# Designing a helical minibinder against a DUF523 protein

How does a small protein grip a surface where charged and oily groups sit side by side? This site on a DUF523 domain-containing protein from the Terrabacteria group presents glutamates and lysines among tyrosines, an isoleucine and the backbone of a β-strand. Covering nonpolar groups generally helps binding, but covering polar ones costs energy unless they find new partners.

The target sequence: MVVVSACLVGENCKYSGGNNRNEAVLSYLEGKEYITICPECTGGLSTPREPAEIIGGEGKDVIDGNCKVISRVGVDVTKEYMKGARISLEEAKKYDAELAILKEGSPSCGVNKIHNGEFKGIKKVGKGVTAALFEMNGIRAISEKDLEQKRQK

The starting binder, 64 residues with two helices: DPIEEFRRRAFQNAPRFFLLAGQVLEALGFSPSETWEIVYREKRKAYDPIHNFTKRLERLKAAQ

Backbone model:
């Protein structure tokens, strides 16, 4: 079973109301069982919504209660991110997920990189809240960028 | 194994069905927020019947 960020298969659940439909992800999913998740939407955030970033840490630090997820307009959305991550983990466990394909750079789903909290488009090494929670629970996560790199070889 | 094949096909078809349903709503002029409320939040309810029936098939197979 594969768990996939819903925007990567073409659902309009991105903060802007668009998607991140990705051909490498869709090609990988051919002949595979999968489910789709959107932790931000499941956590109660609207579409469209203000973009958010993790402030002063990464997904692990949000889970530990040591930093917050803040929207561009200053709204604390940490509870929504935590709720969506917990629900997504419960679904991943329920259906015996062994792999997650998550949207790179997202404050929830980022696997290798996240935005640095300055709202300037600058990324740093780190995991989003959902990606970190999955890792802590033994669910391997990769991003669409990881799949794109494998296909270029 | 026919049970693994059923699960694989069902869990491939269900997400595709709901994506297509969402695309139809958008073509009819529904917003992304409306499409979420009508279709995308409900798609996970389709996963439970697939999972539960797979478990039932495994139990039936084991009872032979």
């Amino acid at each position: 079973m594969v768990v996939v960020s819903a925007c990567l298969v073409g659902e309009n659940c991105k903060y802007s109301g668009g998607n991140n439909r990705n051909e490498a992800v869709l090609s990988y999913l051919e002949g595979k069982e999968y489910i789709t998740i959107c932790p931000e939407c499941t956590g109660g955030l609207s579409t469209p919504r203000e973009p958010a970033e993790i402030i002063g840490g990464e997904g692990k630090d949000v889970i530990d209660g040591n930093c917050k997820v803040i929207s561009r307009v200053g709204v604390d959305v940490t509870k929504e991110y935590m709720k969506g991550a917990r629900i997504s983990l419960e679904e991943a466990k329920k259906y015996d997920a062994e792999l997650a394909i998550l949207k790179e750079g997202s404050p929830s789903c980022g696997v290798n990189k996240i935005h640095n909290g300055e709202f300037k488009g600058i990324k740093k090494v780190g995991k989003g809240v959902t990606a970190a929670l999955f890792e802590m629970n033994g669910i391997r996560a990769i991003s669409e960028k990881d799949l794109e790199q494998k296909r270029q070889k | 194994d026919p049970i693994e094949e059923f699960r694989r096909r069902a869990f491939q078809n269900a997400p595709r069905f709901f994506l297509l349903a969402g695309q139809v709503l958008e073509a009819l002029g529904f917003s992304p927020s409306e499409t979420w409320e009508i279709v995308y939040r409900e798609k996970r309810k389709a996963y439970d019947p697939i999972h539960n029936f797979t478990k039932r098939l495994e139990r039936l197979k084991a009872a032979q």

All structures and outcomes here are computed, and none has been checked by experiment. In each round, a script edits the incumbent, the best design so far.

## The second helix and its neighbors on the first

Round 1 puts tryptophan in place of the binder's Tyr40, which rests against target Glu11, and aspartate in place of Tyr47, which lies on target Ile35 and Tyr95 and hydrogen-bonds to Thr36. Predicted affinity decreases sharply, and no reliable bound structure emerges. A charge on that nonpolar patch may be costly, though the larger ring at 40 could also be responsible.

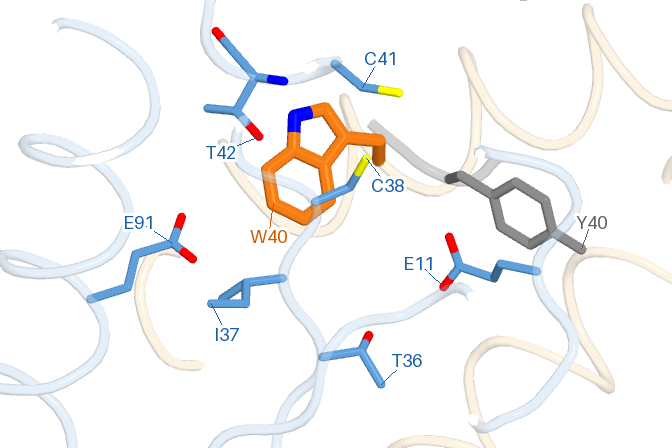
Tryptophan in place of Tyr40, overlaid on the earlier pose near target Glu11, Cys41 and Thr42, with the old side chain gray, the new one orange and target residues blue. Throughout, dashed lines are the polar contacts of just the one model drawn; the text goes by what most predictions agree on, which may be fewer bonds.

Round 2 tries proline in place of Arg44, which lies against target Glu91 in a salt bridge. The edit is predicted to destabilize the complex severely, leaving the binder's position uncertain. Proline cannot pair with glutamate and, lacking a backbone NH, probably disrupts the helix too.

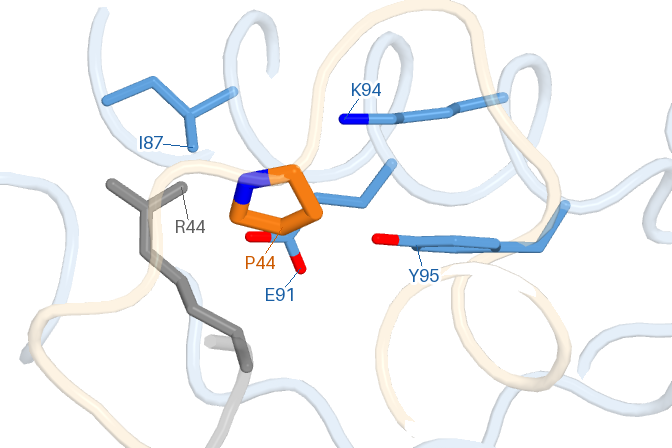
Proline in place of Arg44, overlaid on the earlier pose near target Glu91 and Tyr95.

In round 3, methionine stands in place of Arg7, a first-helix residue that pairs with target Glu33 and bonds to the backbone of Tyr95. Phenylalanine goes in place of Tyr40, beside target Glu11. The variant is far inferior by the score, with no trustworthy pose. A charge and a hydroxyl vanish together, so their effects cannot be separated.

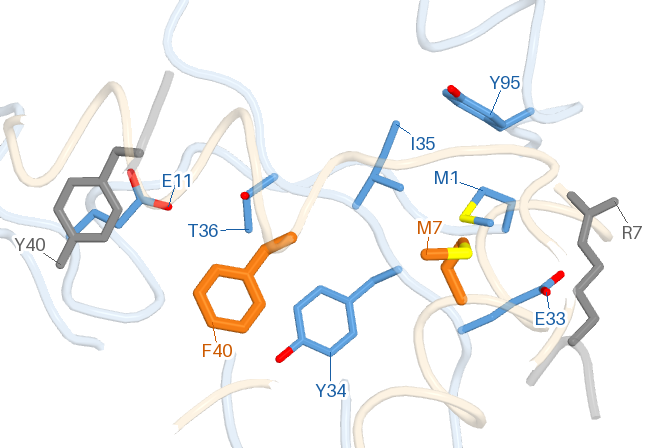
Methionine in place of Arg7 and phenylalanine in place of Tyr40, overlaid on the earlier pose with target Glu11, Glu33 and Tyr95.

Round 4 brings glutamate in place of Phe11, whose ring contacts target Met1, Glu33, Ile35 and Tyr95. It also puts arginine in place of Tyr47, which shares target Ile35 and Tyr95. The pair is computed to be highly unfavorable and does not dock convincingly. Both rings covering this patch become charges, which likely prefer water.

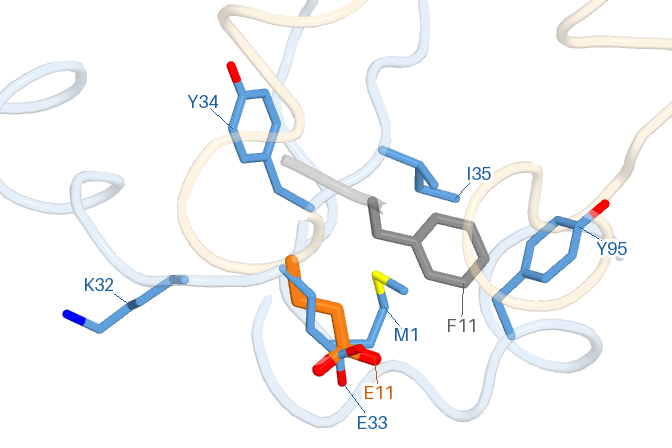
Glutamate in place of Phe11, overlaid on the earlier pose among target Met1, Glu33, Ile35 and Tyr95.

Round 5 again has glutamate in place of Phe11, now with tyrosine in place of Lys43, which forms a salt bridge with target Glu11 and a hydrogen bond with Thr36. Predicted affinity decreases steeply, without a dependable pose. An acid next to target Glu33 is a suspect, but it is never tested alone.

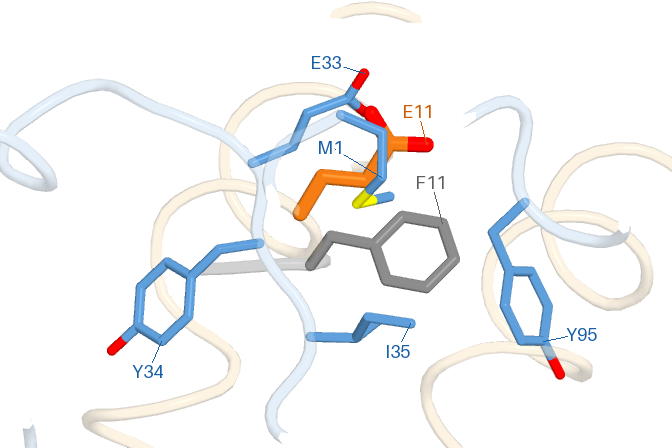
Glutamate in place of Phe11, overlaid on the earlier pose beside target Glu33 and Ile35.

## Along the target's strand

Round 6 puts serine in place of the binder's Gln12, which hydrogen-bonds to the backbone of target Leu29 and Lys32. Tyrosine goes in place of Asp48, the partner of target Lys94 and Tyr95. Together they are predicted to destabilize the complex greatly, and its arrangement is unresolved. Serine may be too short to reach, and tyrosine offers the lysine no countercharge.

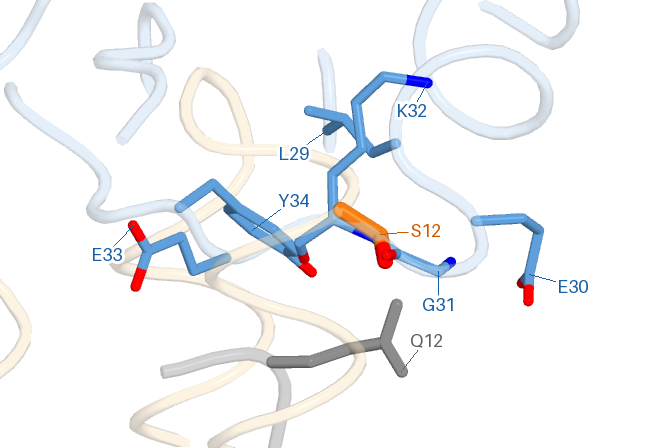
Serine in place of Gln12, overlaid on the earlier pose near target Leu29 and Lys32.

Round 7 tests asparagine in place of Pro15, which sits against target Tyr34. Predicted affinity increases, and this becomes the incumbent. Asn15 keeps the contact and adds a hydrogen bond to Tyr34's backbone, plausibly satisfying an exposed strand edge. Removing proline may also ease the helix. The binder's Gln12 now reaches that tyrosine too, while Phe11 loses its backbone bond to it and Arg16 loses a salt bridge to target Glu30.

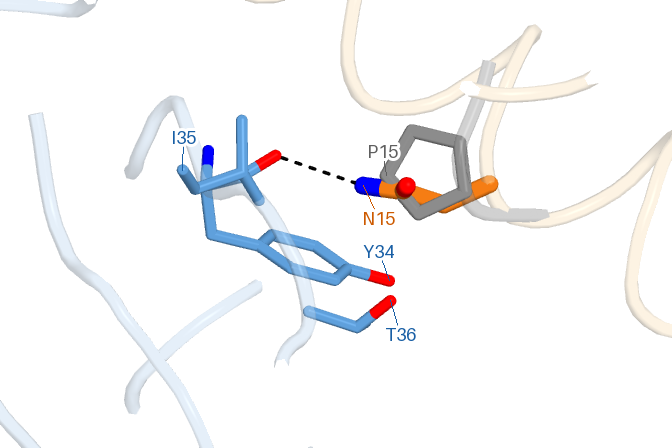
Asparagine in place of Pro15, with target Tyr34, Ile35 and Thr36.

Round 8 places serine in place of Arg7, the salt-bridge partner of target Glu33. The score is about level, so arginine stays. Serine hydrogen-bonds to the same glutamate, suggesting that a neutral polar contact can suffice here.

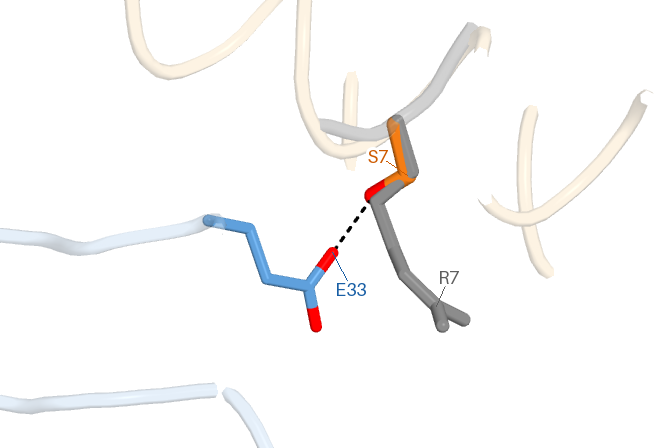
Serine in place of Arg7, beside target Glu33.

## In and around the middle of the interface

Round 9 introduces glutamine in place of Phe17 and alanine in place of Val24, first-helix residues with no lasting target contact. The result is superior by the score, and both edits carry forward. Neither new residue settles against the target, so the contacts do not explain the gain.

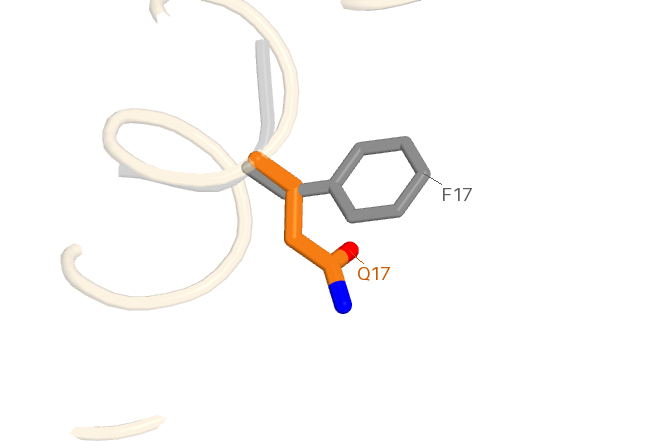
Glutamine in place of Phe17, with no target residue near enough to draw.

Round 10 tries leucine in place of Asn15, which touches target Tyr34 and bonds to its backbone. This is computed to be strongly unfavorable, and no credible pose remains. Leucine suits helices but has no side-chain amide, so asparagine's advantage probably lies in its polarity and fit.

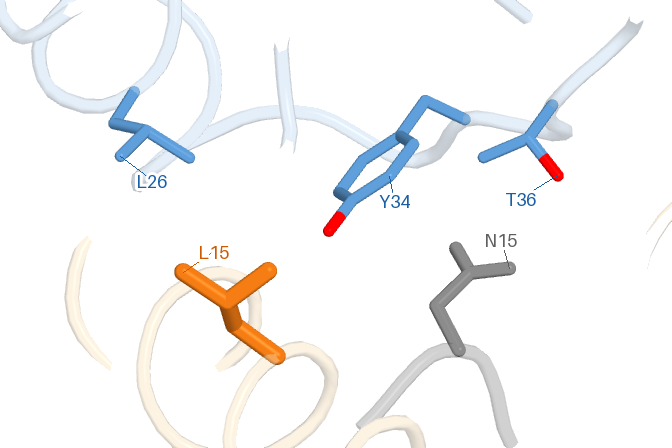
Leucine in place of Asn15, overlaid on the earlier pose near target Tyr34 and Thr36.

Round 11 has leucine in place of Lys43, the partner of target Glu11 and Thr36. The variant is inferior by the score. Leucine makes no persistent contact, and the binder's Arg44 stops packing against target Glu91. Losing lysine's well-placed amino group likely accounts for the drop.

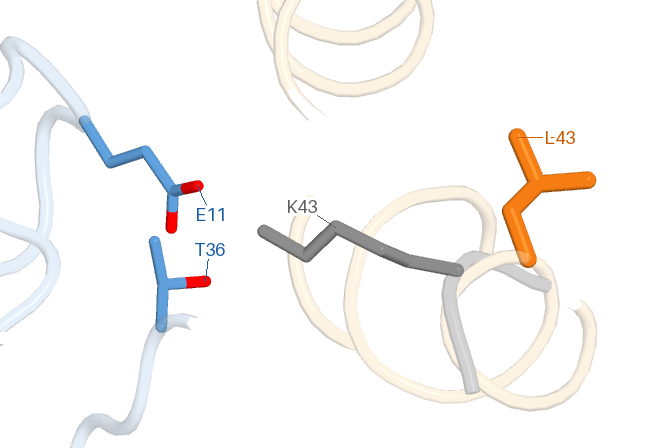
Leucine in place of Lys43, with target Glu11 and Thr36.

Round 12 puts phenylalanine in place of Trp36, which contacts target Ala6, Cys38 and Cys41, and arginine in place of Glu58, which has no regular target contact. The combination is predicted to stabilize the complex and takes over as incumbent. Phe36 keeps both cysteines and trades Ala6 for Thr42, while Arg58 stays clear of the target. The smaller ring may fit better, but the charge reversal could matter as well.

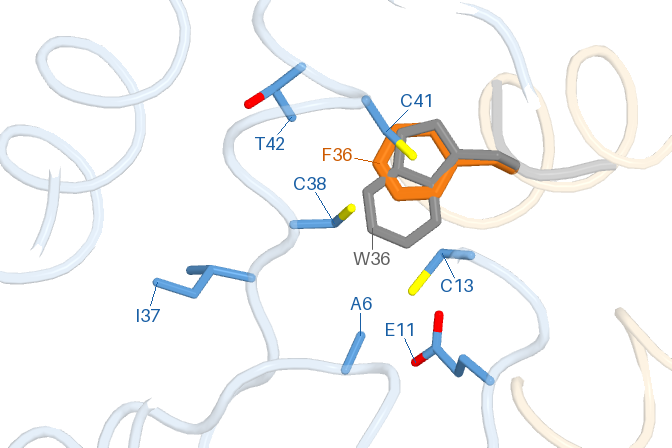
Phenylalanine in place of Trp36, with target Ala6, Cys38, Cys41 and Thr42.

## Around the target's Ile35 and Tyr95

Round 13 combines leucine in place of Gln12, which touches target Leu29, Lys32 and Tyr34, with proline in place of Tyr47, which covers target Ile35 and Tyr95. Predicted affinity decreases drastically, and the binder has no well-defined placement. Lost hydrogen bonds, a lost ring and a distorted helix are all possible causes.

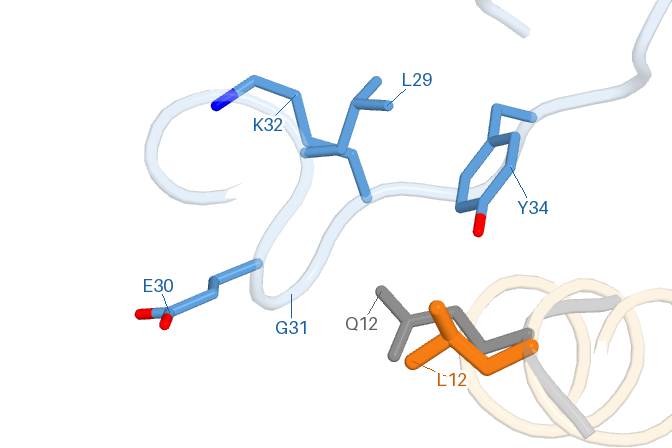
Leucine in place of Gln12, overlaid on the earlier pose near target Leu29, Lys32 and Tyr34.

Round 14 uses tyrosine in place of Phe11, which contacts target Met1, Glu33 and Ile35, and leucine in place of Tyr47. These edits are computed to be unfavorable. Tyr11 keeps its neighbors and adds target Tyr95, but Leu47 retains only Tyr95, giving up Ile35 and the bond to Thr36's backbone. Hydrophobicity alone may be insufficient at 47, though the edit at 11 clouds that inference.

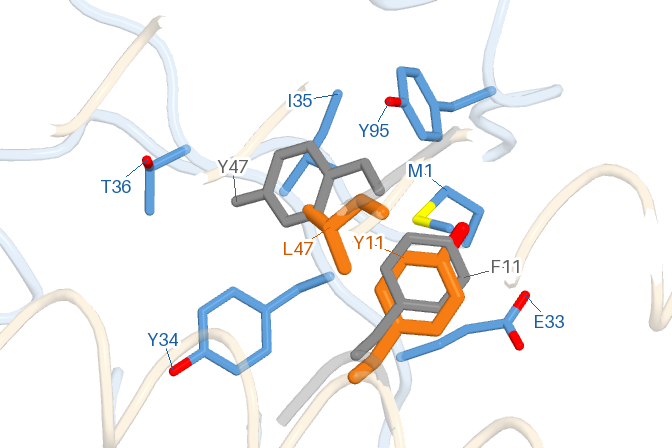
Tyrosine in place of Phe11 and leucine in place of Tyr47, around target Ile35, Thr36 and Tyr95.

## The target's Glu11 and the flanking contacts

Round 15 puts isoleucine in place of Leu19, which leans on target Glu11. Predicted affinity decreases. The contact survives, so it offers no explanation; isoleucine's branch near the backbone may suit the helix less well.

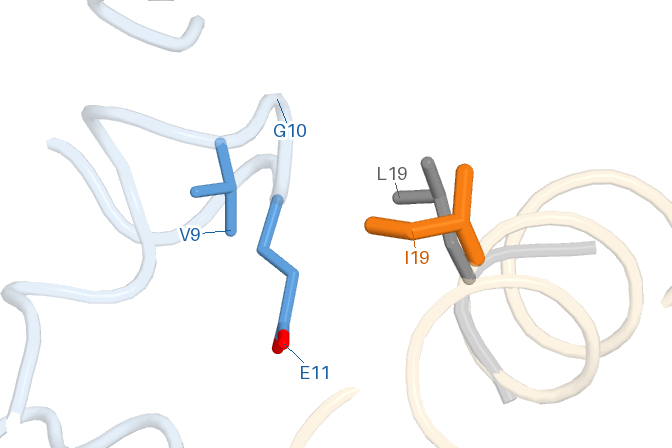
Isoleucine in place of Leu19, beside target Val9, Gly10 and Glu11.

Round 16 tries arginine in place of Lys43, again between target Glu11 and Thr36. It ranks inferior by the score. Both the salt bridge and the hydrogen bond remain, leaving the loss unexplained, although the broader guanidinium group may fit less comfortably.

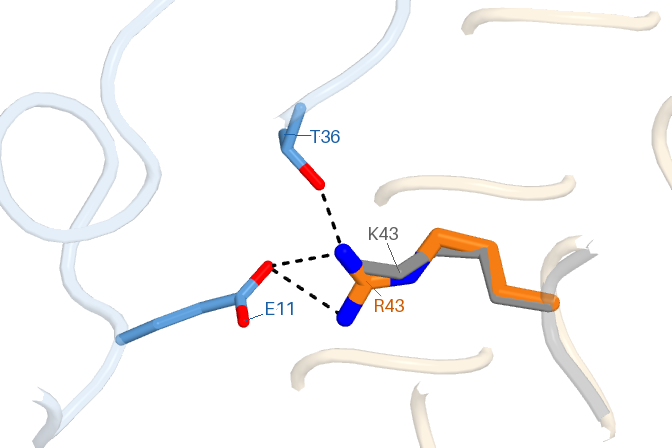
Arginine in place of Lys43, with target Glu11 and Thr36.

In round 17, glycine goes in place of Arg7, paired with target Glu33, and leucine in place of Phe36, seated on target Cys38, Cys41 and Thr42. The edits are predicted to destabilize the complex. Glycine only grazes Glu33, leucine shifts to target Asn12, Cys13 and Thr47, and the binder's Lys55 loses its salt bridge with target Asp96. Either glycine's flexibility or the missing ring could be responsible.

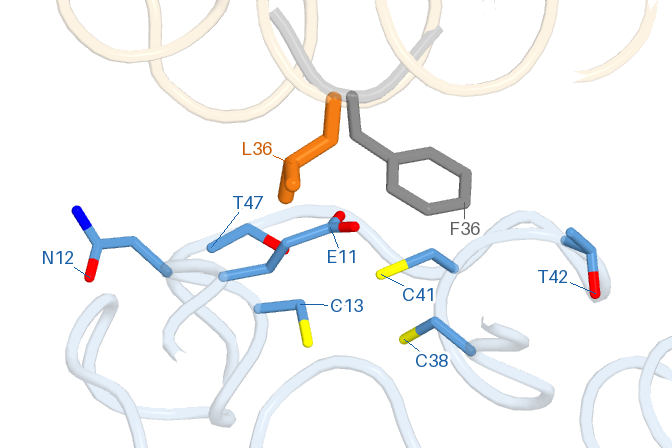
Leucine in place of Phe36, among target Asn12, Cys13, Cys38, Cys41 and Thr47.

Round 18 sets methionine in place of Lys43, the partner of target Glu11 and Thr36, and glutamate in place of Asp48, the partner of target Lys94 and Tyr95. The computed effect is unfavorable. Glu48 preserves the salt bridge, whereas Met43 finds no stable contact. The resemblance to round 11 points toward position 43 without clearing the other edit.

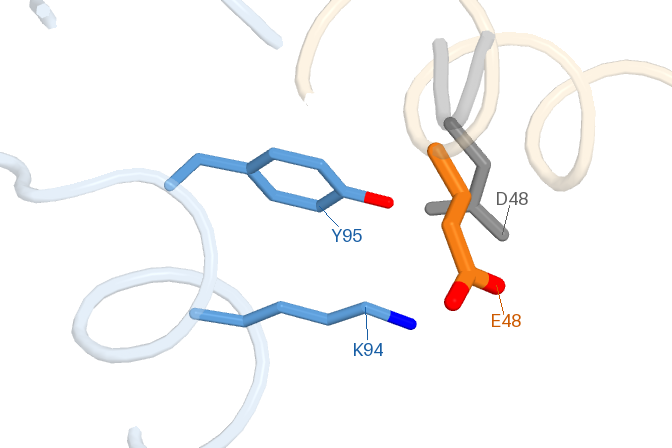
Glutamate in place of Asp48, with target Lys94 and Tyr95.

Round 19 puts aspartate in place of Leu19, against target Glu11. Predicted affinity decreases, and the incumbent stands. Two negative charges now sit close together, so repulsion probably adds to the loss of leucine's packing.

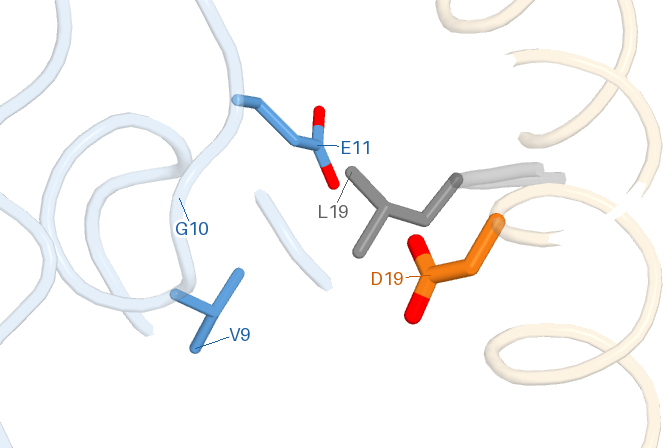
Aspartate in place of Leu19, near target Gly10 and Glu11.

## The interface as a whole

The best design is the one from round 12, carrying Asn15, Gln17, Ala24, Phe36 and Arg58. It is far superior to the start by the score, and its interface is predicted with confidence.

Its sequence: DPIEEFRRRAFQNANRQFLLAGQALEALGFSPSETFEIVYREKRKAYDPIHNFTKRLRRLKAAQ

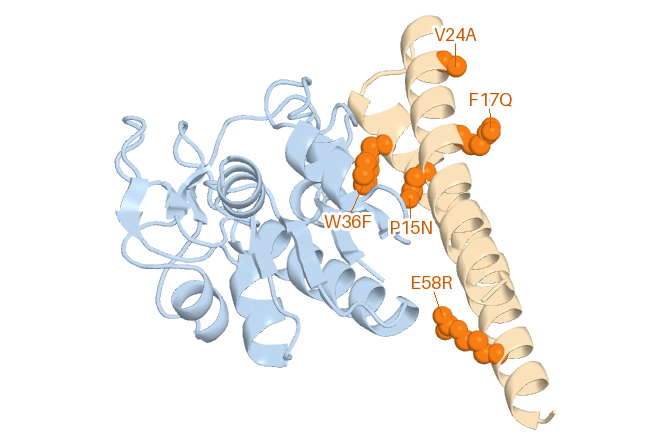
The final complex, with the target pale blue, the binder pale orange and side chains that differ from the start as orange spheres.

The predictions favor a binder that covers the target's nonpolar patches with rings: Phe11 and Tyr47 around target Ile35, and Phe36 on target Cys38 and Cys41. They also favor amides at binder positions 12 and 15 to meet the target's backbone. Of these preferences, only Asn15 rests on single edits.

Around them, the modelled complex pairs the binder's Lys43 with target Glu11, Arg44 with target Glu91 and Asp48 with target Lys94. Positions 43 and 19 appear particular about shape, preferring lysine and leucine even to close relatives, whereas position 7 accepts arginine or serine. The predictions argue against charges at 11 and 47, an acid beside target Glu11, proline within the second helix, and nonpolar substitutes at 15 or 43.